# Nanobody recognition of a DUF2203 family protein

The target is a DUF2203 family protein from Chloroflexota.

Target sequence: MPAKFFTVEEANALLPEIEPLMLSLQRLNQELLEVRGRMAAWQWKARANGHLAMPDLEADARRARELAEEVQALVRRVEALGCEVKDLDLGLVDFPALRNGRPVYLCWRLGEPQVAYWHELDTGFAGRRPIDW

Starting nanobody: QVQLQESGGGLVQAGGSLRLSCKASGIIVRIYYMTWYRQAPGKERELVALISPSGIPRTVDSVKGRFTISRDNVQNTVYLEMNNLKPEDTAVYYCNAIRKGEKPEYWGQGTQVTVSS

A model of the two together, with the target as the first chain:
Amino acid sequence: MPAKFFTVEEANALLPEIEPLMLSLQRLNQELLEVRGRMAAWQWKARANGHLAMPDLEADARRARELAEEVQALVRRVEALGCEVKDLDLGLVDFPALRNGRPVYLCWRLGEPQVAYWHELDTGFAGRRPIDW
Amino acid sequence: QVQLQESGGGLVQAGGSLRLSCKASGIIVRIYYMTWYRQAPGKERELVALISPSGIPRTVDSVKGRFTISRDNVQNTVYLEMNNLKPEDTAVYYCNAIRKGEKPEYWGQGTQVTVSS
């Protein structure tokens, strides 16, 4: 369980393992949001129209639990590689690194061909800049 | 007002051990990235170890296996356990705190560690 600071090369070497997991995470997260949206709509309709049909809501609740568990398991798999999952919609992953002796994150998101950006600990994705080392 | 107060430094023989403490007031260490830096005479300040808000410790290669960063959220204190000390570990050790979304980082005033051969 080594916690480490990554070089750019080390982070890039993990992308073949990380990218398919993050694609799965993005898809699962979108399905989870859809299921939760249906559950909220069911509950609202039940208030307006009387008794809620228990099997439909129960099935969605079960699916939401299954999806949440799958999402957590995949996040753990990605983070076991030493990086941090920061956003499931964007497919955003941060790698702890050092820049000029100070802690920073190397930053990658789904769709980017390589790890090419970094940001300060306090700025996040919005403050990322091209790697200059 | 935020204060980071380091303590636990001193003179130790090579091969010895020290535990540095960084007691914080004005912030809650659990929600900050807490870092130890050191600066030897004539050298640039360098990172030694970091503990993230999630509690994950990380160390630089030069001290891996010898130094351990940890956190006590009840005492609002961060520690650096230093084992098998070497003369090149001689430096002033500084505590630092950064939180995502907040501009000012905070620094302690440092504690001297001197390792004699």

Numbering is sequential along each chain, and substitutions are always in the binder. All structures and effects are computed, with predicted interfaces compared in place of measurements.

The starting design, our first reference, lays framework residues L47 and V60 against target F5. In CDR2, L50 meets target P103, while R58 lies along the target's N-terminal segment and pairs with its E84. Y33 in CDR1 contacts target Y105 and L121, and CDR3 reaches target R102 and D122.

## 1. Y33→V and L50→Y

Predicted affinity is lower. Binder Y33 hydrogen-bonds to target Y105 and rests on L121, while binder L50 contacts target P103. Valine cannot make that bond and tyrosine may crowd position 50, but the mutant has no reliable pose to confirm either explanation.

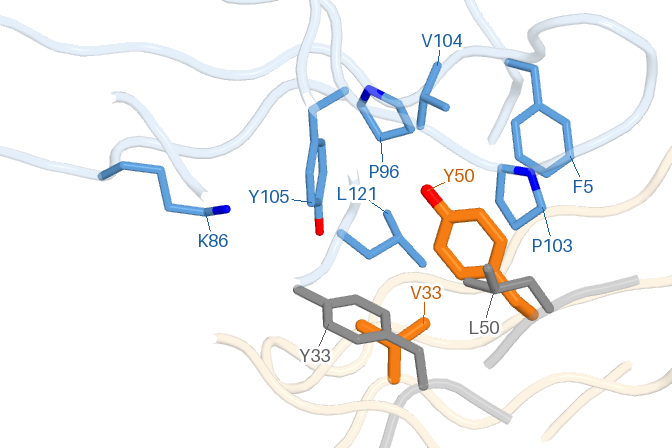
Y33→V and L50→Y near target P103, Y105 and L121, with old side chains gray, new ones orange and target residues blue. Each close-up shows one of several predicted models, with close polar atoms joined by dashes; the text counts only contacts that most of the models share.

## 2. R58→Q, K100→N and E102→H

The calculation disfavors this mutant. Glutamine gives up the salt bridge from R58 to target E84, and the two CDR3 substitutions alter residues beside target D122. No binding mode emerges clearly, so their shares are unknown.

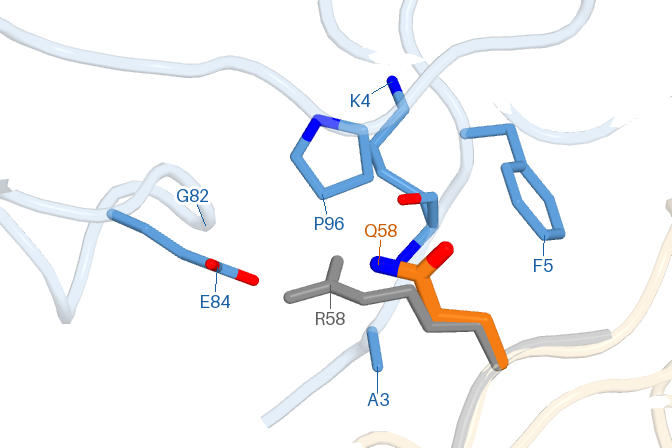
R58→Q, overlaid on the reference pose, with target A3, F5 and E84.

## 3. I28→S and S52→T

The predicted effect is positive, and this mutant becomes the reference. Position 28 in CDR1 makes no lasting contact before or after. In CDR2, T52 now grazes target E84 and Y105, and I56 settles against E84, although binder Y37 loses its hydrogen bond to target R102. Threonine's extra methyl may improve the fit, but neither substitution is tested alone.

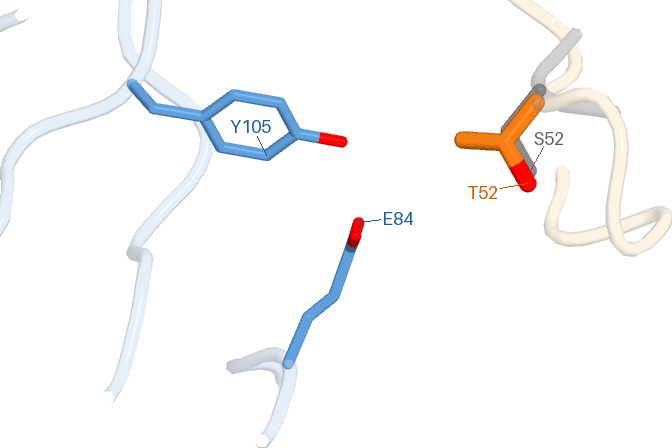
S52→T beside target E84 and Y105.

## 4. L50→F and G101→L

This mutant is predicted to bind much more weakly, and its pose is uncertain. Binder G101 forms a backbone hydrogen bond with target D122, an approach that a side chain could obstruct. Phenylalanine also adds bulk where L50 meets target P103.

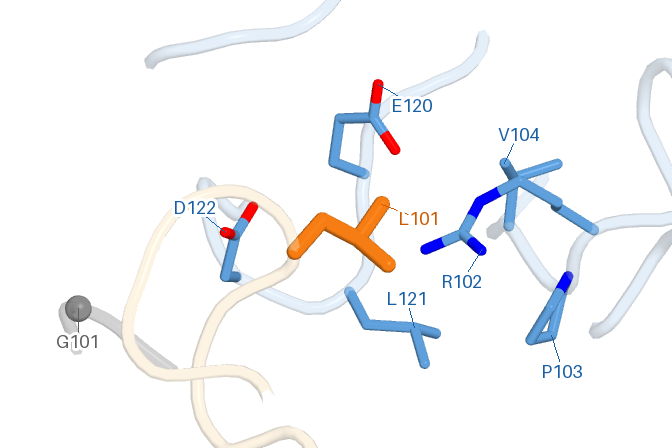
G101→L, overlaid on the reference pose, near target L121 and D122.

## 5. I56→V, R58→P and G101→A

Predicted affinity is far lower. Valine shortens a side chain touching target E84, proline removes R58's bonds to target K4, G82 and E84, and alanine replaces the glycine beside target D122. Proline may also distort the CDR2 strand, though no dependable structure is available to show it.

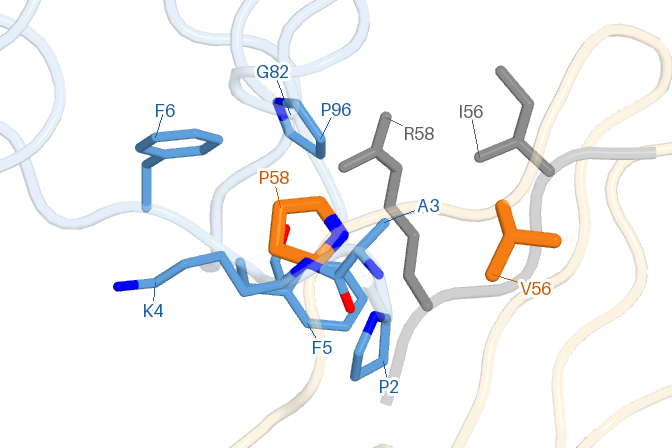
I56→V and R58→P, overlaid on the reference pose, near target A3, F5 and P96.

## 6. Y33→N and I98→L

The pair is disfavored by the calculation. N33 still touches target L121 but loses Y105, while L98 in CDR3 leans more firmly on target D122. CDR2 trades contacts, with T52 and S54 hydrogen-bonding to target E84 as I56 leaves it. Losing the aromatic ring plausibly outweighs these gains.

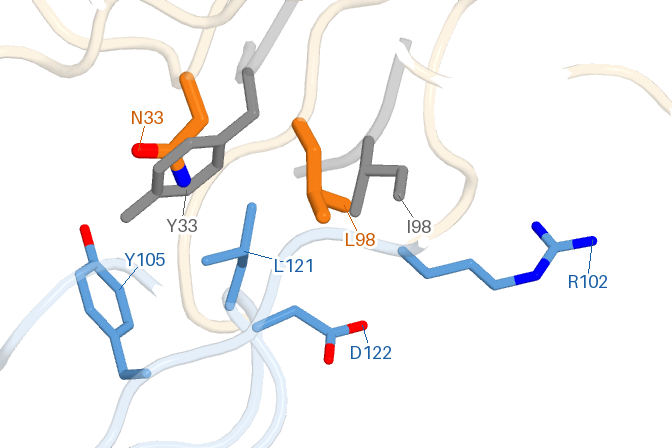
Y33→N and I98→L with target Y105, L121 and D122.

## 7. L50→Y and R58→K

The predicted effect is strongly negative, with no trustworthy pose. Lysine retains the charge of R58 but may not reproduce its hydrogen bonds to the target backbone. Position 50, beside target P103, again receives an aromatic ring, making crowding a recurring suspect.

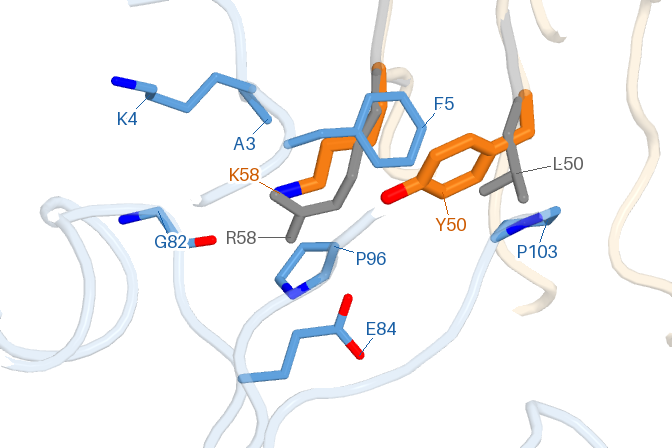
L50→Y and R58→K, overlaid on the reference pose, with target F5, E84 and P103.

## 8. Y33→T and E102→Y

Much weaker binding is predicted. Binder E102 only brushes target D122, whereas Y33 is closely engaged with target Y105 and L121. The shortened side chain at 33 is thus the likelier cause, although the mutant cannot be placed with confidence.

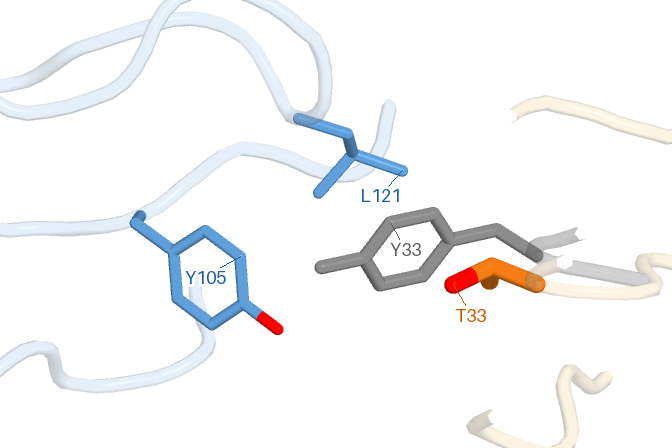
Y33→T near target Y105 and L121.

## 9. Y33→F and E105→R

Predicted affinity is essentially unchanged, and the reference stands. F33 loses the hydrogen bond but still lies against target Y105 and L121. The charge reversal at binder position 105 swaps a salt bridge with target R102 for one with target D122. Unless the effects cancel, the ring at 33 matters more than its hydroxyl.

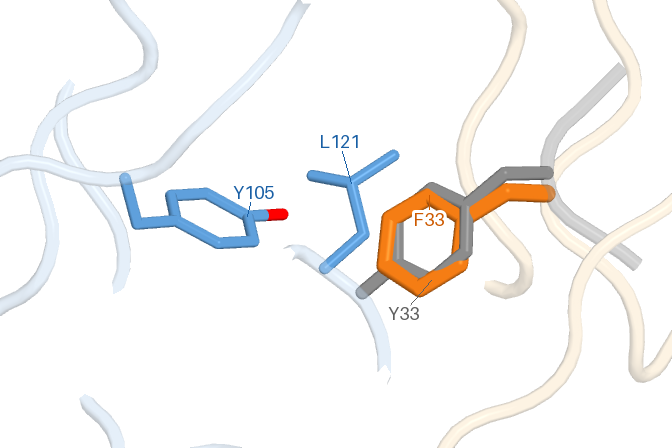
Y33→F against target Y105 and L121.

## 10. Y33→R and E105→D

The calculation strongly disfavors this pair and finds no convincing pose. Arginine puts a flexible, charged chain where a ring covered target Y105 and L121. Aspartate keeps the negative charge but may fall short of target R102.

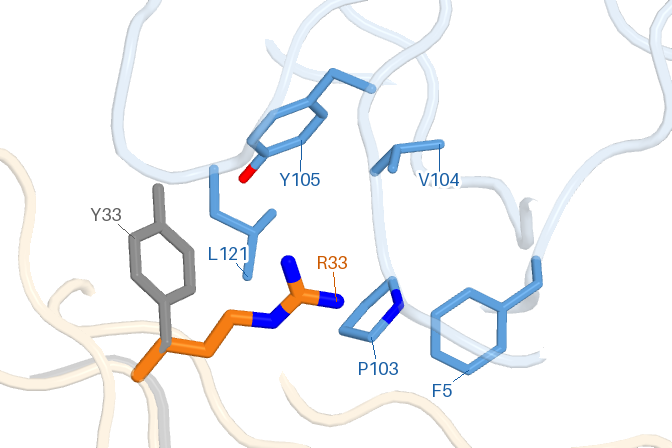
Y33→R, overlaid on the reference pose, near target Y105 and L121.

## 11. I56→L and R58→V

This mutant is predicted to bind more tightly and becomes the reference. V58 gives up arginine's polar bonds yet nestles against target A3, K4, F5 and P96. L56 adds target A3 to its contact with E84, binder T52 hydrogen-bonds to that glutamate, and binder L50 shifts from target P103 to F5.

The salt bridge from position 58 is therefore dispensable in this setting. Compact, strand-friendly valine may suit this largely nonpolar patch better than glutamine, lysine or proline, though L56 may share the credit.

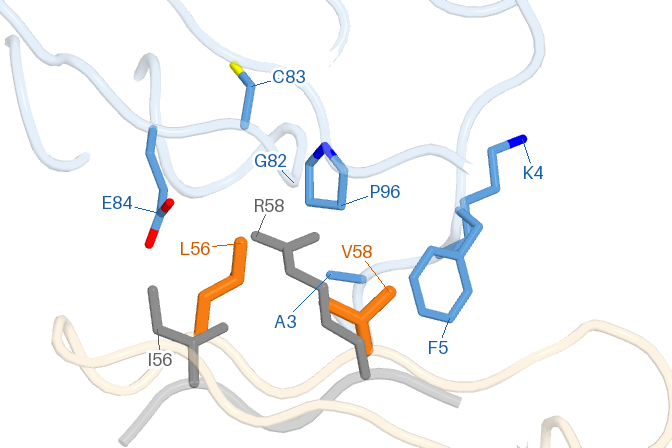
I56→L and R58→V with target A3, F5, E84 and P96.

## 12. Y33→R and S54→D

Predicted affinity is much lower, and the pose is unresolved. Binder S54 hydrogen-bonds to target E84, so aspartate would bring like charges together. Arginine again removes the ring facing target Y105, and either change could be responsible.

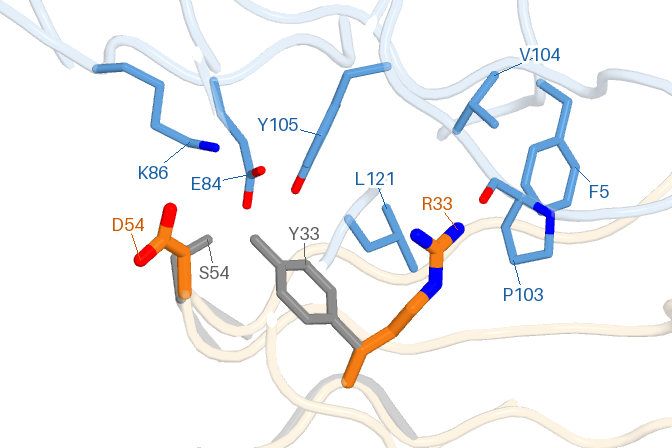
Y33→R and S54→D, overlaid on the reference pose, near target E84, Y105 and L121.

## 13. L56→Y and T59→F

The predicted effect is large and negative. L56 fits against target A3 and E84, while T59 skims target A3, K4 and F5. Two aromatic rings may overfill this stretch, though the mutant's placement is too uncertain to tell.

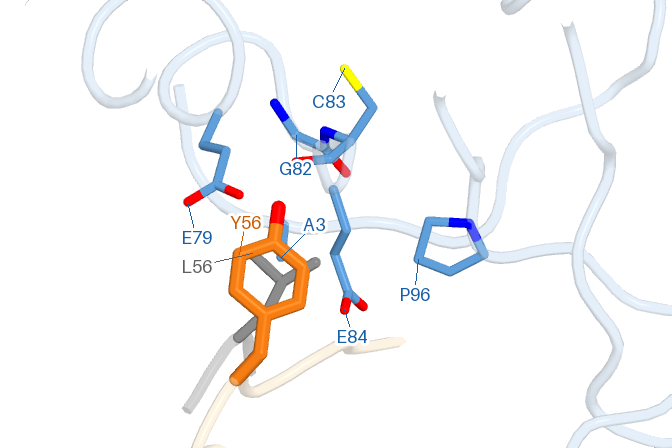
L56→Y near target A3, E84 and P96.

## 14. Y32→H, S54→R and E102→R

The calculation favors this mutant, which becomes the reference. R54 exchanges serine's hydrogen bond to target E84 for a salt bridge with E79, a hydrogen bond to the V85 backbone, and contact along E84 and K86. Binder position 32 still lacks a steady partner, and binder position 102 only grazes target D122. The long cationic side chain at 54 is the probable contributor, though it is not isolated.

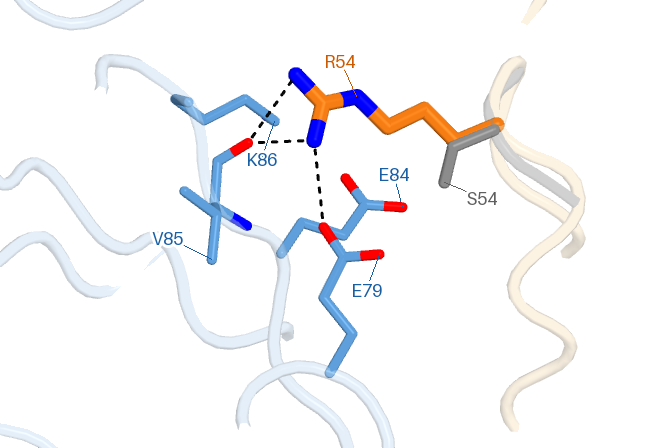
S54→R with target E79, E84, V85 and K86.

## 15. L50→V and T59→N

This mutant is predicted to bind far more weakly. V50 still touches target F5, and N59 preserves the backbone hydrogen bond that T59 now makes with target A3. The contacts do not explain the loss.

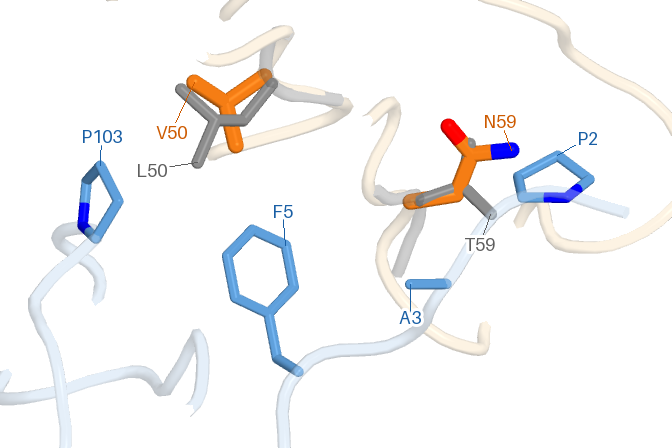
L50→V and T59→N near target A3, F5 and P103.

## 16. Y33→V, L56→R and E105→N

Predicted affinity is lower. V33 keeps target L121 but loses Y105, and N105 drops the salt bridge to target R102. R56 leaves target A3, E84 and P96 to hydrogen-bond with the backbone of E79 and C83, while binder T59 loses its bond to A3. The new bonds apparently fail to repay these losses.

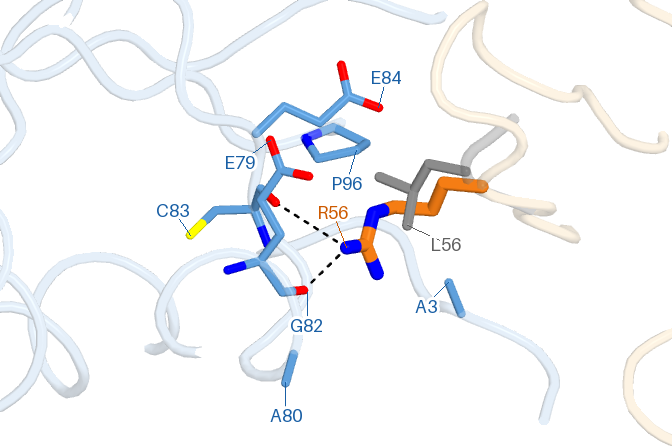
L56→R among target A3, E79, C83 and E84.

## The resulting design

Mutant 14 is the best overall, with a confidently modelled interface and predicted affinity far higher than at the start. It carries I28→S, Y32→H, S52→T, S54→R, I56→L, R58→V and E102→R.

Final sequence: QVQLQESGGGLVQAGGSLRLSCKASGISVRIHYMTWYRQAPGKERELVALITPRGLPVTVDSVKGRFTISRDNVQNTVYLEMNNLKPEDTAVYYCNAIRKGRKPEYWGQGTQVTVSS

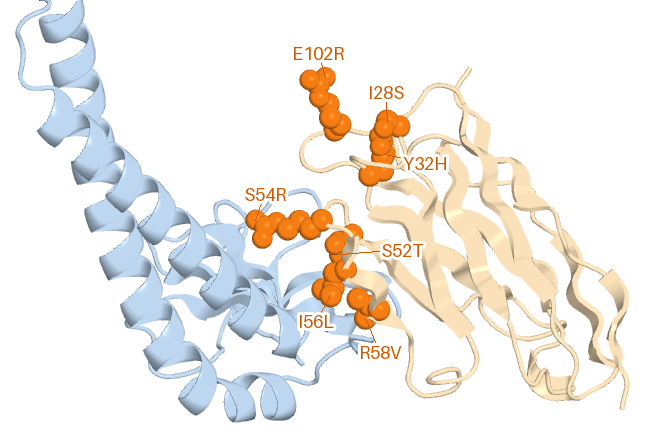
The final complex, with the target pale blue, the binder pale orange and substituted side chains as orange spheres.

## What the target asks of a binder

The predictions favor aliphatic side chains over target A3, F5 and P96, supplied by binder L47, L50, L56, V58 and V60, with backbone hydrogen bonds from P57 and T59 to target A3. At the acidic patch of target E79 and E84, they favor a small hydrogen-bonding residue at binder position 52 and arginine at 54. Target Y105 and L121 appear to need an aromatic ring at binder position 33. In CDR3, G101 and K100 meet target D122, while E105 pairs with target R102, although arginine at 105 appears tolerable.

Disfavored designs carry nonaromatic residues at 33, replacements for L50 or G101, aspartate at 54, proline, glutamine or lysine at 58, or added rings at 56 and 59. Each of these comes with other substitutions, so the repeated patterns at 33 and 50 are the firmest guide to what to avoid.